Scientist: The target is the ribosomal silencing factor RsfS from Bacteroidota, and the binder is a 94-residue minibinder.

Target sequence: MNDDKKLIAAIINGMQEKKAKHIVTINLTKIDAPCRYFVICEGYSKIQVATIATSIKDRTKAEVNEKPFAVDGFENSEWIAMDYGTILVQVFIKELRDFYDIEHLWEDVEIDVIPDLD

Starting design: MTRKEAIELLIKQIEKTNSLEELLSVLKAFLGEEENEEFDYKKFAEKIEDINKVHLKSFVIQIQVAIMTKSEEEKDKVLEKIKEELKEFLKRLQ

Here is the predicted structure of the unmutated complex.
């Protein structure tokens, strides 16, 4: 099993556990890019964004013994970015996700939408 | 020089770019991945103590993918969008 797939699964589990919305993965592996995947979601508040990011960190450690090399954005918790090396995880409040609109910029790449858990 | 002044100067360098390749070079130099004889980005990075390098990595990757996947007409549109987003991101750091 591909290590990226195991790590992505743990990231998604962490997102889903804390009810993140609009979870998407962007697959860059068919493009000669310096990063293999983006995994993006949103939360409705700064508190939820921080909770989601913490849940991701806990799940990736517990499930695949991985921790991010670097994390930015916890102080304001409006956009938390977590660098796992080949995978960049981004948790936004909805307003900033709409502003940056990352997945629409990349319409030419493979994007998987993970259904929201209600 | 103050943090606010350093951020304003970086924004001006970003505004001067006319291509995704130029913008990428500015960001890489600021991150310490390239040197630039005309502008000492390391000195400005020192004034921006909370630089949020992972956030900037997201922009770097977006630019590199756009360079590799977009037509020249689409690249111009992406350039202006990312420049606006970077300026707003940097203003939030002030």
């Amino acid at each position: 099993m591909n290590d990226d797939k195991k790590l992505i699964a743990a990231i998604i589990n962490g997102m889903q556990e804390k009810k993140a919305k609009h979870i998407v993965t962007i697959n860059l592996t068919k493009i000669d890019a310096p990063c293999r995947y983006f995994v993006i979601c949103e939360g409705y508040s700064k508190i939820q964004v921080a909770t989601i990011a913490t849940s991701i960190k806990d799940r990736t450690k517990a499930e695949v013994n991985e921790k991010p090399f670097a994390v930015d954005g916890f102080e304001n918790s409006e956009w938390i970015a977590m660098d796992y090396g080949t995978i960049l995880v981004q948790v936004f409040i909805k307003e900033l996700r709409d502003f940056y609109d990352i997945e629409h910029l990349w319409e030419d790449v493979e994007i998987d939408v993970i259904p929201d858990l209600d | 020089m103050t943090r606010k002044e350093a951020i304003e100067l970086l924004i001006k360098q970003i505004e001067k770019t006319n291509s995704l390749e130029e913008l990428l070079s500015v960001l890489k130099a600021f991150l310490g991945e390239e040197e630039n004889e005309e502008f000492d980005y390391k000195k400005f990075a020192e004034k921006i103590e909370d630089i949020n390098k992972v956030h900037l990595k997201s922009f770097v990757i977006q630019i590199q993918v756009a360079i590799m996947t977009k037509s020249e007409e689409e690249k111009d549109k992406v350039l202006e969008k990312i420049k606006e987003e970077l300026k707003e991101f940097l203003k939030r750091l002030q």

Where is the site?

Colleague: Binder helices 4 and 5 lie across the target's strands around D72 and W79, its helix bearing F99 and Y100, and its loops around D32 and L105. These complexes are computer models, so every binding outcome is predicted rather than measured.

Scientist: Every swap is in the binder, made on the best design so far. How does the H55L mutant compare with the start?

Colleague: It is predicted to bind more weakly. In helix 4, histidine touches target D72, W79 and A81 and hydrogen-bonds to the W79 backbone. Leucine loses that bond and the D72 contact, suggesting that polarity matters here.

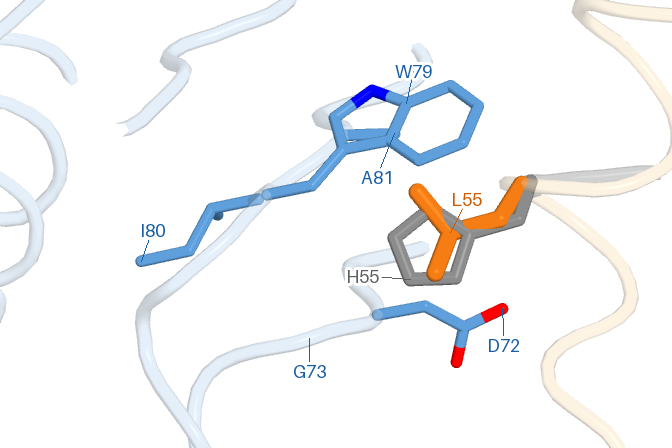
H55L near target D72, W79 and A81, with the old side chain gray, the new one orange and target residues blue. Only one of the repeated predictions is pictured each time, with dashes for its possible hydrogen bonds; only those that persist from model to model count as bonds in the text.

Scientist: True or false: H55W would favor binding.

Colleague: False; it is predicted to disfavor binding strongly. Tryptophan keeps histidine's contacts, including the hydrogen bond, and also reaches target G73. The contacts don't explain the loss, though the larger ring may fit poorly.

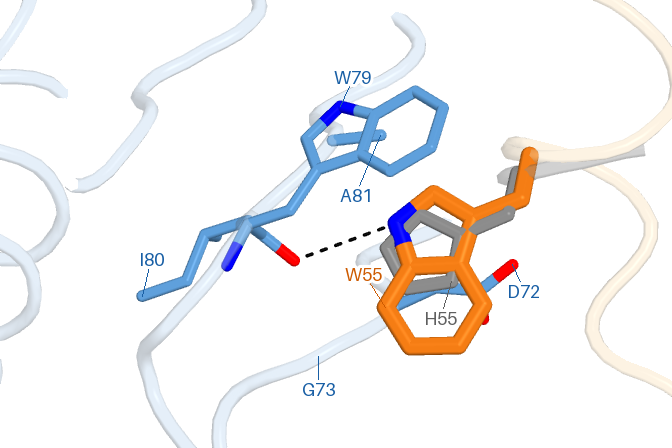
H55W beside target D72, G73, W79 and A81.

Scientist: Does binding get worse or better with V65Y?

Colleague: Most likely neither, by prediction. Valine in helix 4 touches target W106. Tyrosine adds I31, L105, V109 and a hydrogen bond to the E107 backbone, but binder E74 now lies near E107, and repulsion may offset the gain. Valine stays.

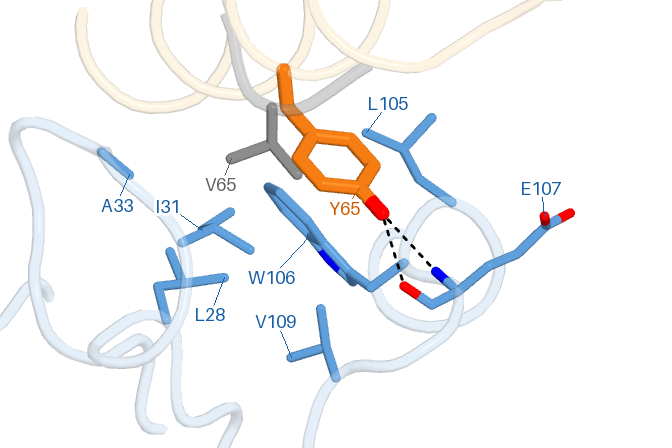
V65Y among target I31, L105, W106, E107 and V109.

Scientist: Predict the effect of V54I, H55L, Q64A and M68F on complex formation.

Colleague: It is predicted to be disfavored. Along helix 4, isoleucine reaches target V71 but loses the backbone hydrogen bond to D72, alanine gives up P34, and phenylalanine leaves I31 and only grazes D32. H55L is unfavorable alone, so the others aren't necessarily harmful.

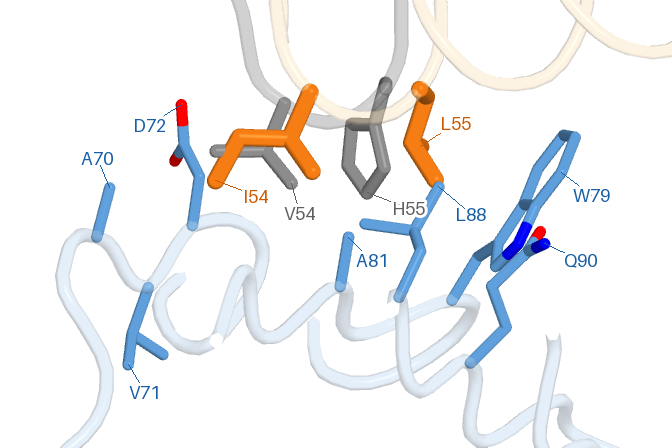
V54I and H55L near target V71, D72, W79 and A81.

Scientist: How does M68Q alone compare?

Colleague: It is predicted to bind more tightly and becomes the best design so far. Like methionine, glutamine rests against target I31 and D32, but it also hydrogen-bonds to the D32 backbone. An amide probably suits this loop because it can pair with exposed backbone without adding charge.

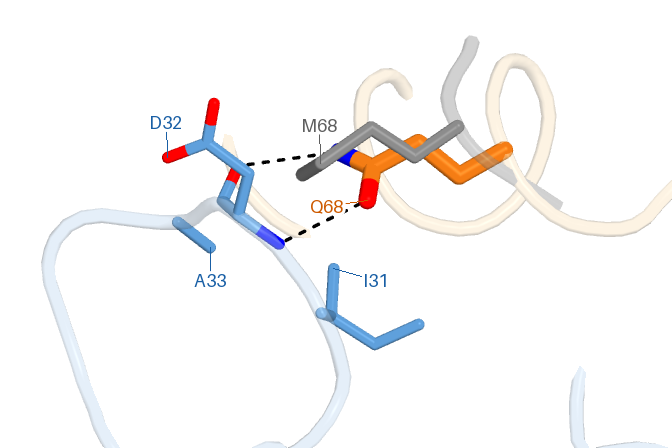
M68Q beside target I31, D32 and A33.

Scientist: True or false: adding F59L, E84L, F89Y and R92Y would favor binding.

Colleague: False; the predicted loss is large. Position 59 in helix 4 lets go of target W79 and Y100. In helix 5, position 89 leaves W79, 84 loses a faint touch on F99, and 92 loses its salt bridge to E78. Aromatic packing and charge pairing vanish together, so no single swap takes the blame.

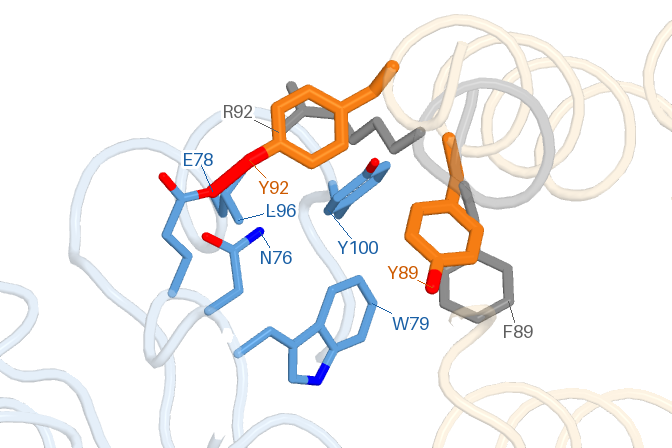
R92Y and F89Y near target N76, E78, W79 and Y100.

Scientist: Is binding worse or better with S19N, N52A, V54L and E85N?

Colleague: Better, the models suggest, making this the best design so far. Leucine keeps valine's contacts on the target strands and extends to V71, M82 and L88, plausibly filling a hydrophobic patch. Asparagine at 85 gives up target F99 and I102 but hydrogen-bonds to the Y100 backbone. In the binder's loops, alanine at 52 only brushes target D72, and 19 stays off the interface. The credit can't be divided.

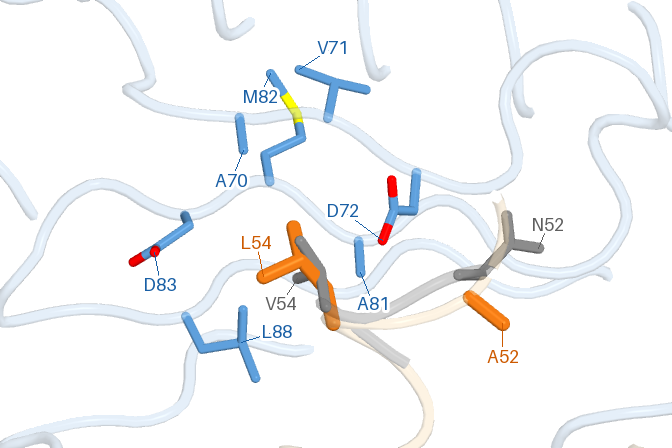
V54L and N52A near target V71, D72, M82 and L88.

Scientist: What does E84K do to complex formation?

Colleague: It is predicted to leave it about unchanged, so glutamate stays. Both side chains lean on target F99 from helix 5, and binder K81 trades contacts with F99 and I102 for a salt bridge to target D101. Charge at 84 seems to matter little.

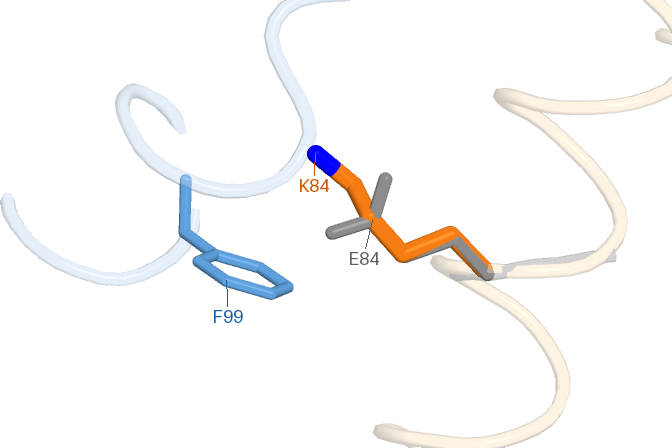
E84K beside target F99.

Scientist: Describe how the S58M mutant binds.

Colleague: More weakly than the best design so far, by prediction. Serine in helix 4 touches target W79 and hydrogen-bonds to Q90. Methionine keeps W79 and gains F38 but loses the bond, and neighboring contacts slip. A small polar group seems to fit better.

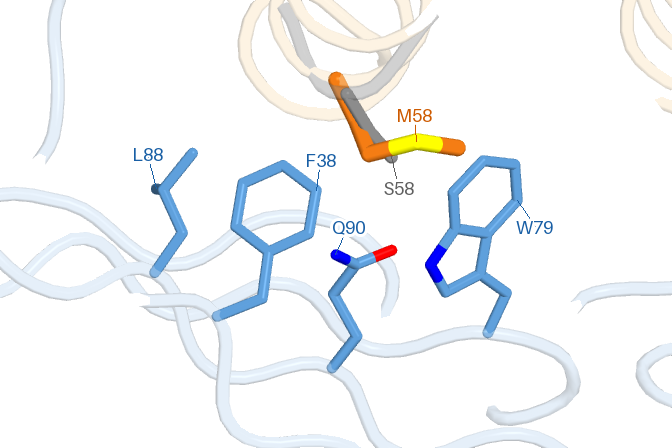
S58M among target F38, W79, L88 and Q90.

Scientist: True or false: I51S, L54W, K57R and N85Q would favor binding.

Colleague: False; predicted binding is far weaker. Tryptophan loses leucine's contacts with target V71, A81, M82 and L88, and the backbone hydrogen bonds to D72 from binder 53 and 54 disappear. Arginine hardly reaches target P34, serine remains marginal, and glutamine gains F99 and I102. Excess bulk at 54 is a plausible cause, though it isn't isolated.

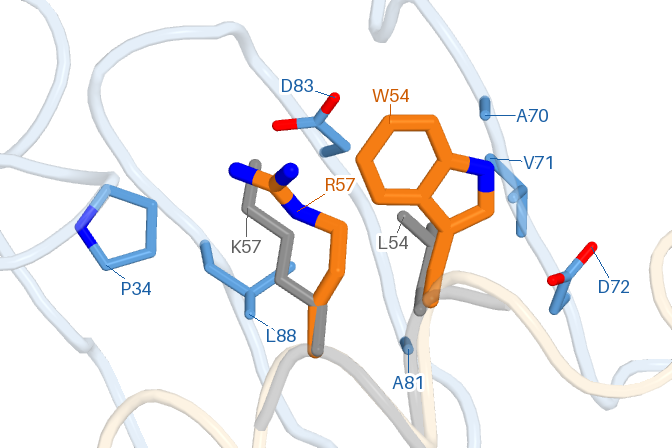
L54W and K57R near target P34, D72, A81 and L88.

Scientist: Worse or better with A52M, V65I, E88L and F89N?

Colleague: Much worse, in the models. Asparagine at 89 keeps target W79 but loses Y100, and isoleucine at 65 exchanges I31 and L105 for L28. Positions 52 and 88 keep their contacts. Losing the aromatic ring may matter, but the swaps come together.

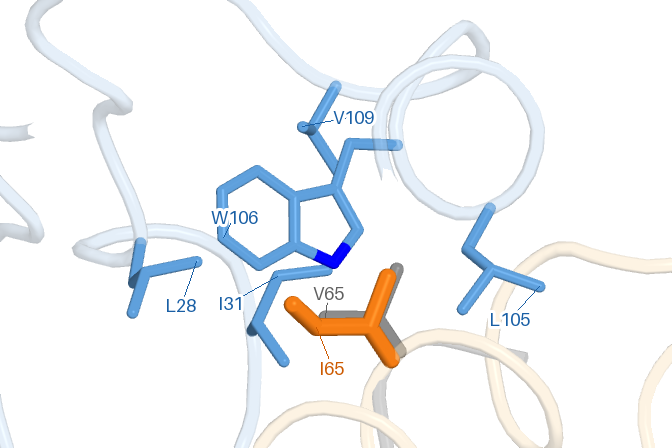
V65I among target L28, I31, L105 and W106.

Scientist: Predict the outcome of Q62E.

Colleague: Complex formation is predicted to be disfavored. Both residues touch target L105 and W106 from helix 4, while binder V78 and K81 lose target I102. A charge probably costs more than a neutral amide to bury against these hydrophobic groups.

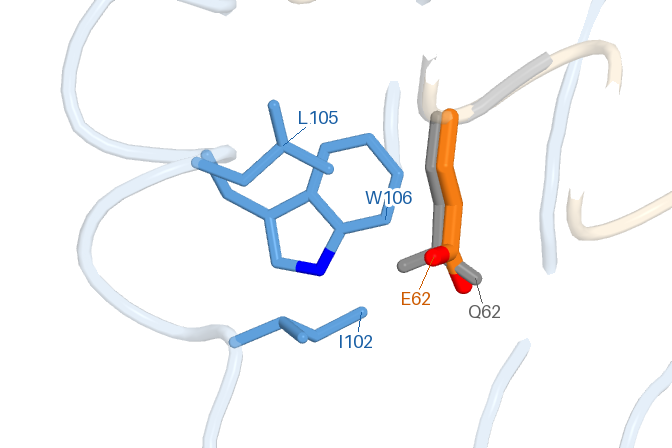
Q62E beside target I102, L105 and W106.

Scientist: How does a mutant with F59I, Q62E, A66L and R92I compare?

Colleague: It is expected to bind far more weakly. Isoleucine at 59 keeps target W79 and leucine at 66 settles against L105, but 62 loses W106, and 92 loses L96 and the E78 salt bridge. The drop exceeds that of Q62E alone, so the other swaps probably contribute.

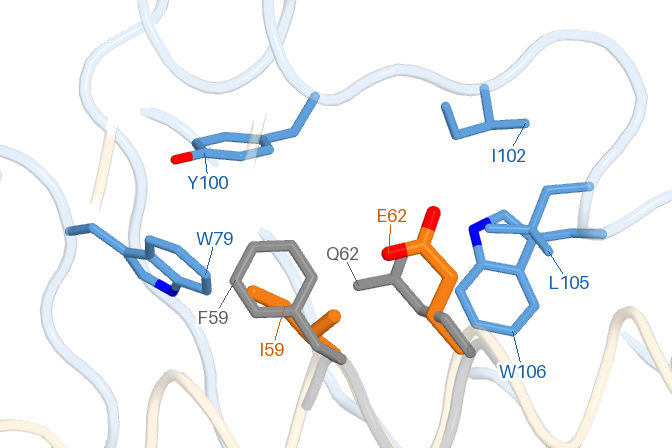
Q62E and F59I near target W79, Y100, L105 and W106.

Scientist: True or false: I82E would favor binding.

Colleague: False; it is predicted to disfavor binding sharply. Isoleucine in helix 5 meets target I102. Glutamate merely grazes L105, and binder V78 and K81 lose I102 too. The charge likely disrupts a hydrophobic cluster.

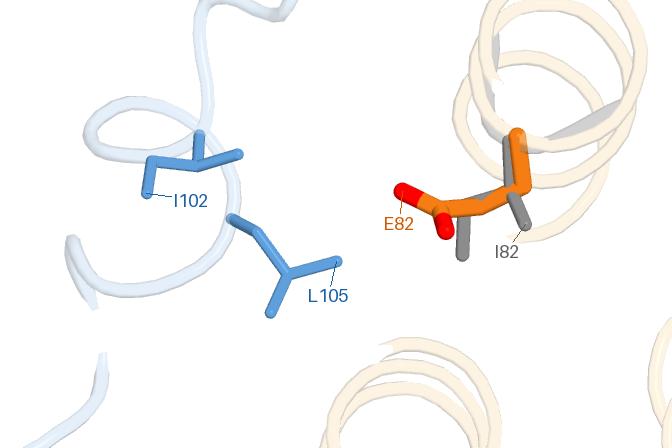
I82E beside target I102 and L105.

Scientist: Does K57H make binding worse or better?

Colleague: Neither, as modeled, so lysine stays. From helix 4 it touches target P34, whereas histidine makes no lasting contact. That touch appears dispensable.

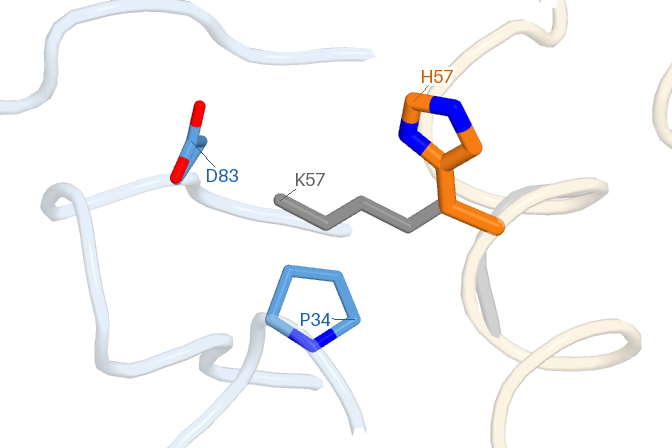
K57H near target P34 and D83.

Scientist: What is the outcome of N19S, A52D, Q68E and N85Y?

Colleague: Complex formation is predicted to be strongly disfavored. Position 19 remains off the interface, tyrosine keeps the bond to the target's Y100 backbone, and glutamate keeps the one to D32. However, aspartate at 52 sits near target D72 and glutamate at 68 near D32. Repulsion is a likely explanation, though no swap is isolated.

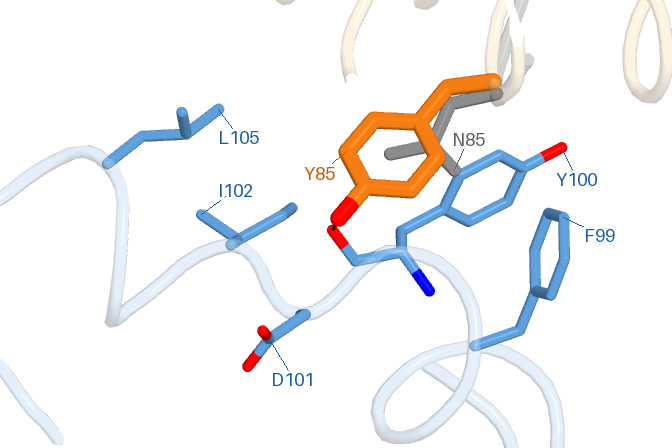
N85Y near target F99, Y100 and I102.

Scientist: How does the mutant with I51V, A52G, Q68M and F89I bind?

Colleague: Far more weakly, by prediction. Methionine loses the hydrogen bond to target D32, undoing an earlier gain, and isoleucine at 89 keeps W79 but loses Y100. Positions 51 and 52 have little contact before or after. Each swap's share is uncertain.

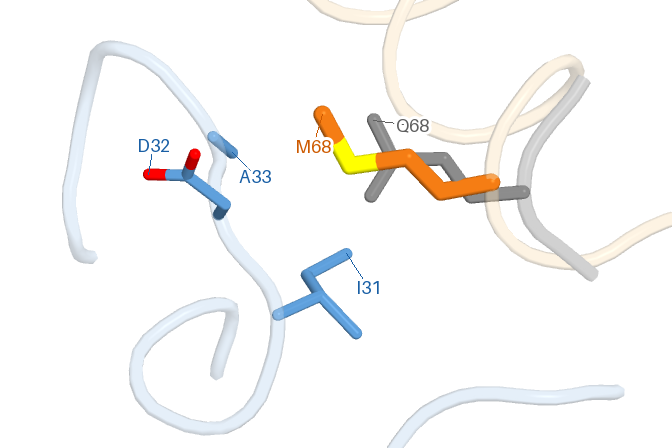
Q68M beside target I31, D32 and A33.

Scientist: Which design is best overall?

Colleague: The one carrying M68Q with S19N, N52A, V54L and E85N. It is predicted to bind far better than the start, with a confidently modeled interface.

Final design: MTRKEAIELLIKQIEKTNNLEELLSVLKAFLGEEENEEFDYKKFAEKIEDIAKLHLKSFVIQIQVAIQTKSEEEKDKVLEKIKENLKEFLKRLQ

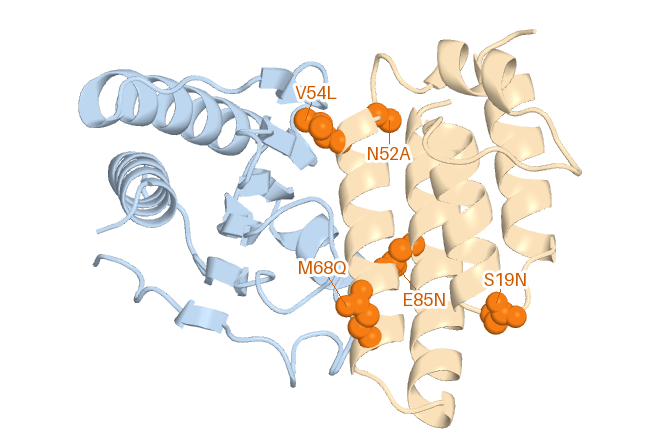
The final complex, with the target pale blue, the binder pale orange and side chains that differ from the start as orange spheres.

Scientist: What does this target want from a binder?

Colleague: The predictions favor histidine at binder 55 against target W79, a small hydrogen-bonding residue at 58 for Q90, neutral glutamine at 62 against L105 and W106, glutamine at 68 for the D32 backbone, and hydrophobic isoleucine at 82 against I102. Less certainly, because these changed only in combinations, they favor leucine at 54 on the strands, phenylalanines at 59 and 89 around W79, asparagine at 85 for the Y100 backbone, and arginine at 92 for E78.

Positions 57, 65 and 84 tolerate the single swaps tried. The models argue against acids at 62 and 82, leucine or tryptophan at 55 and methionine at 58, and probably against tryptophan at 54 and acids facing target D32 or D72. Extra contacts alone don't ensure tighter predicted binding.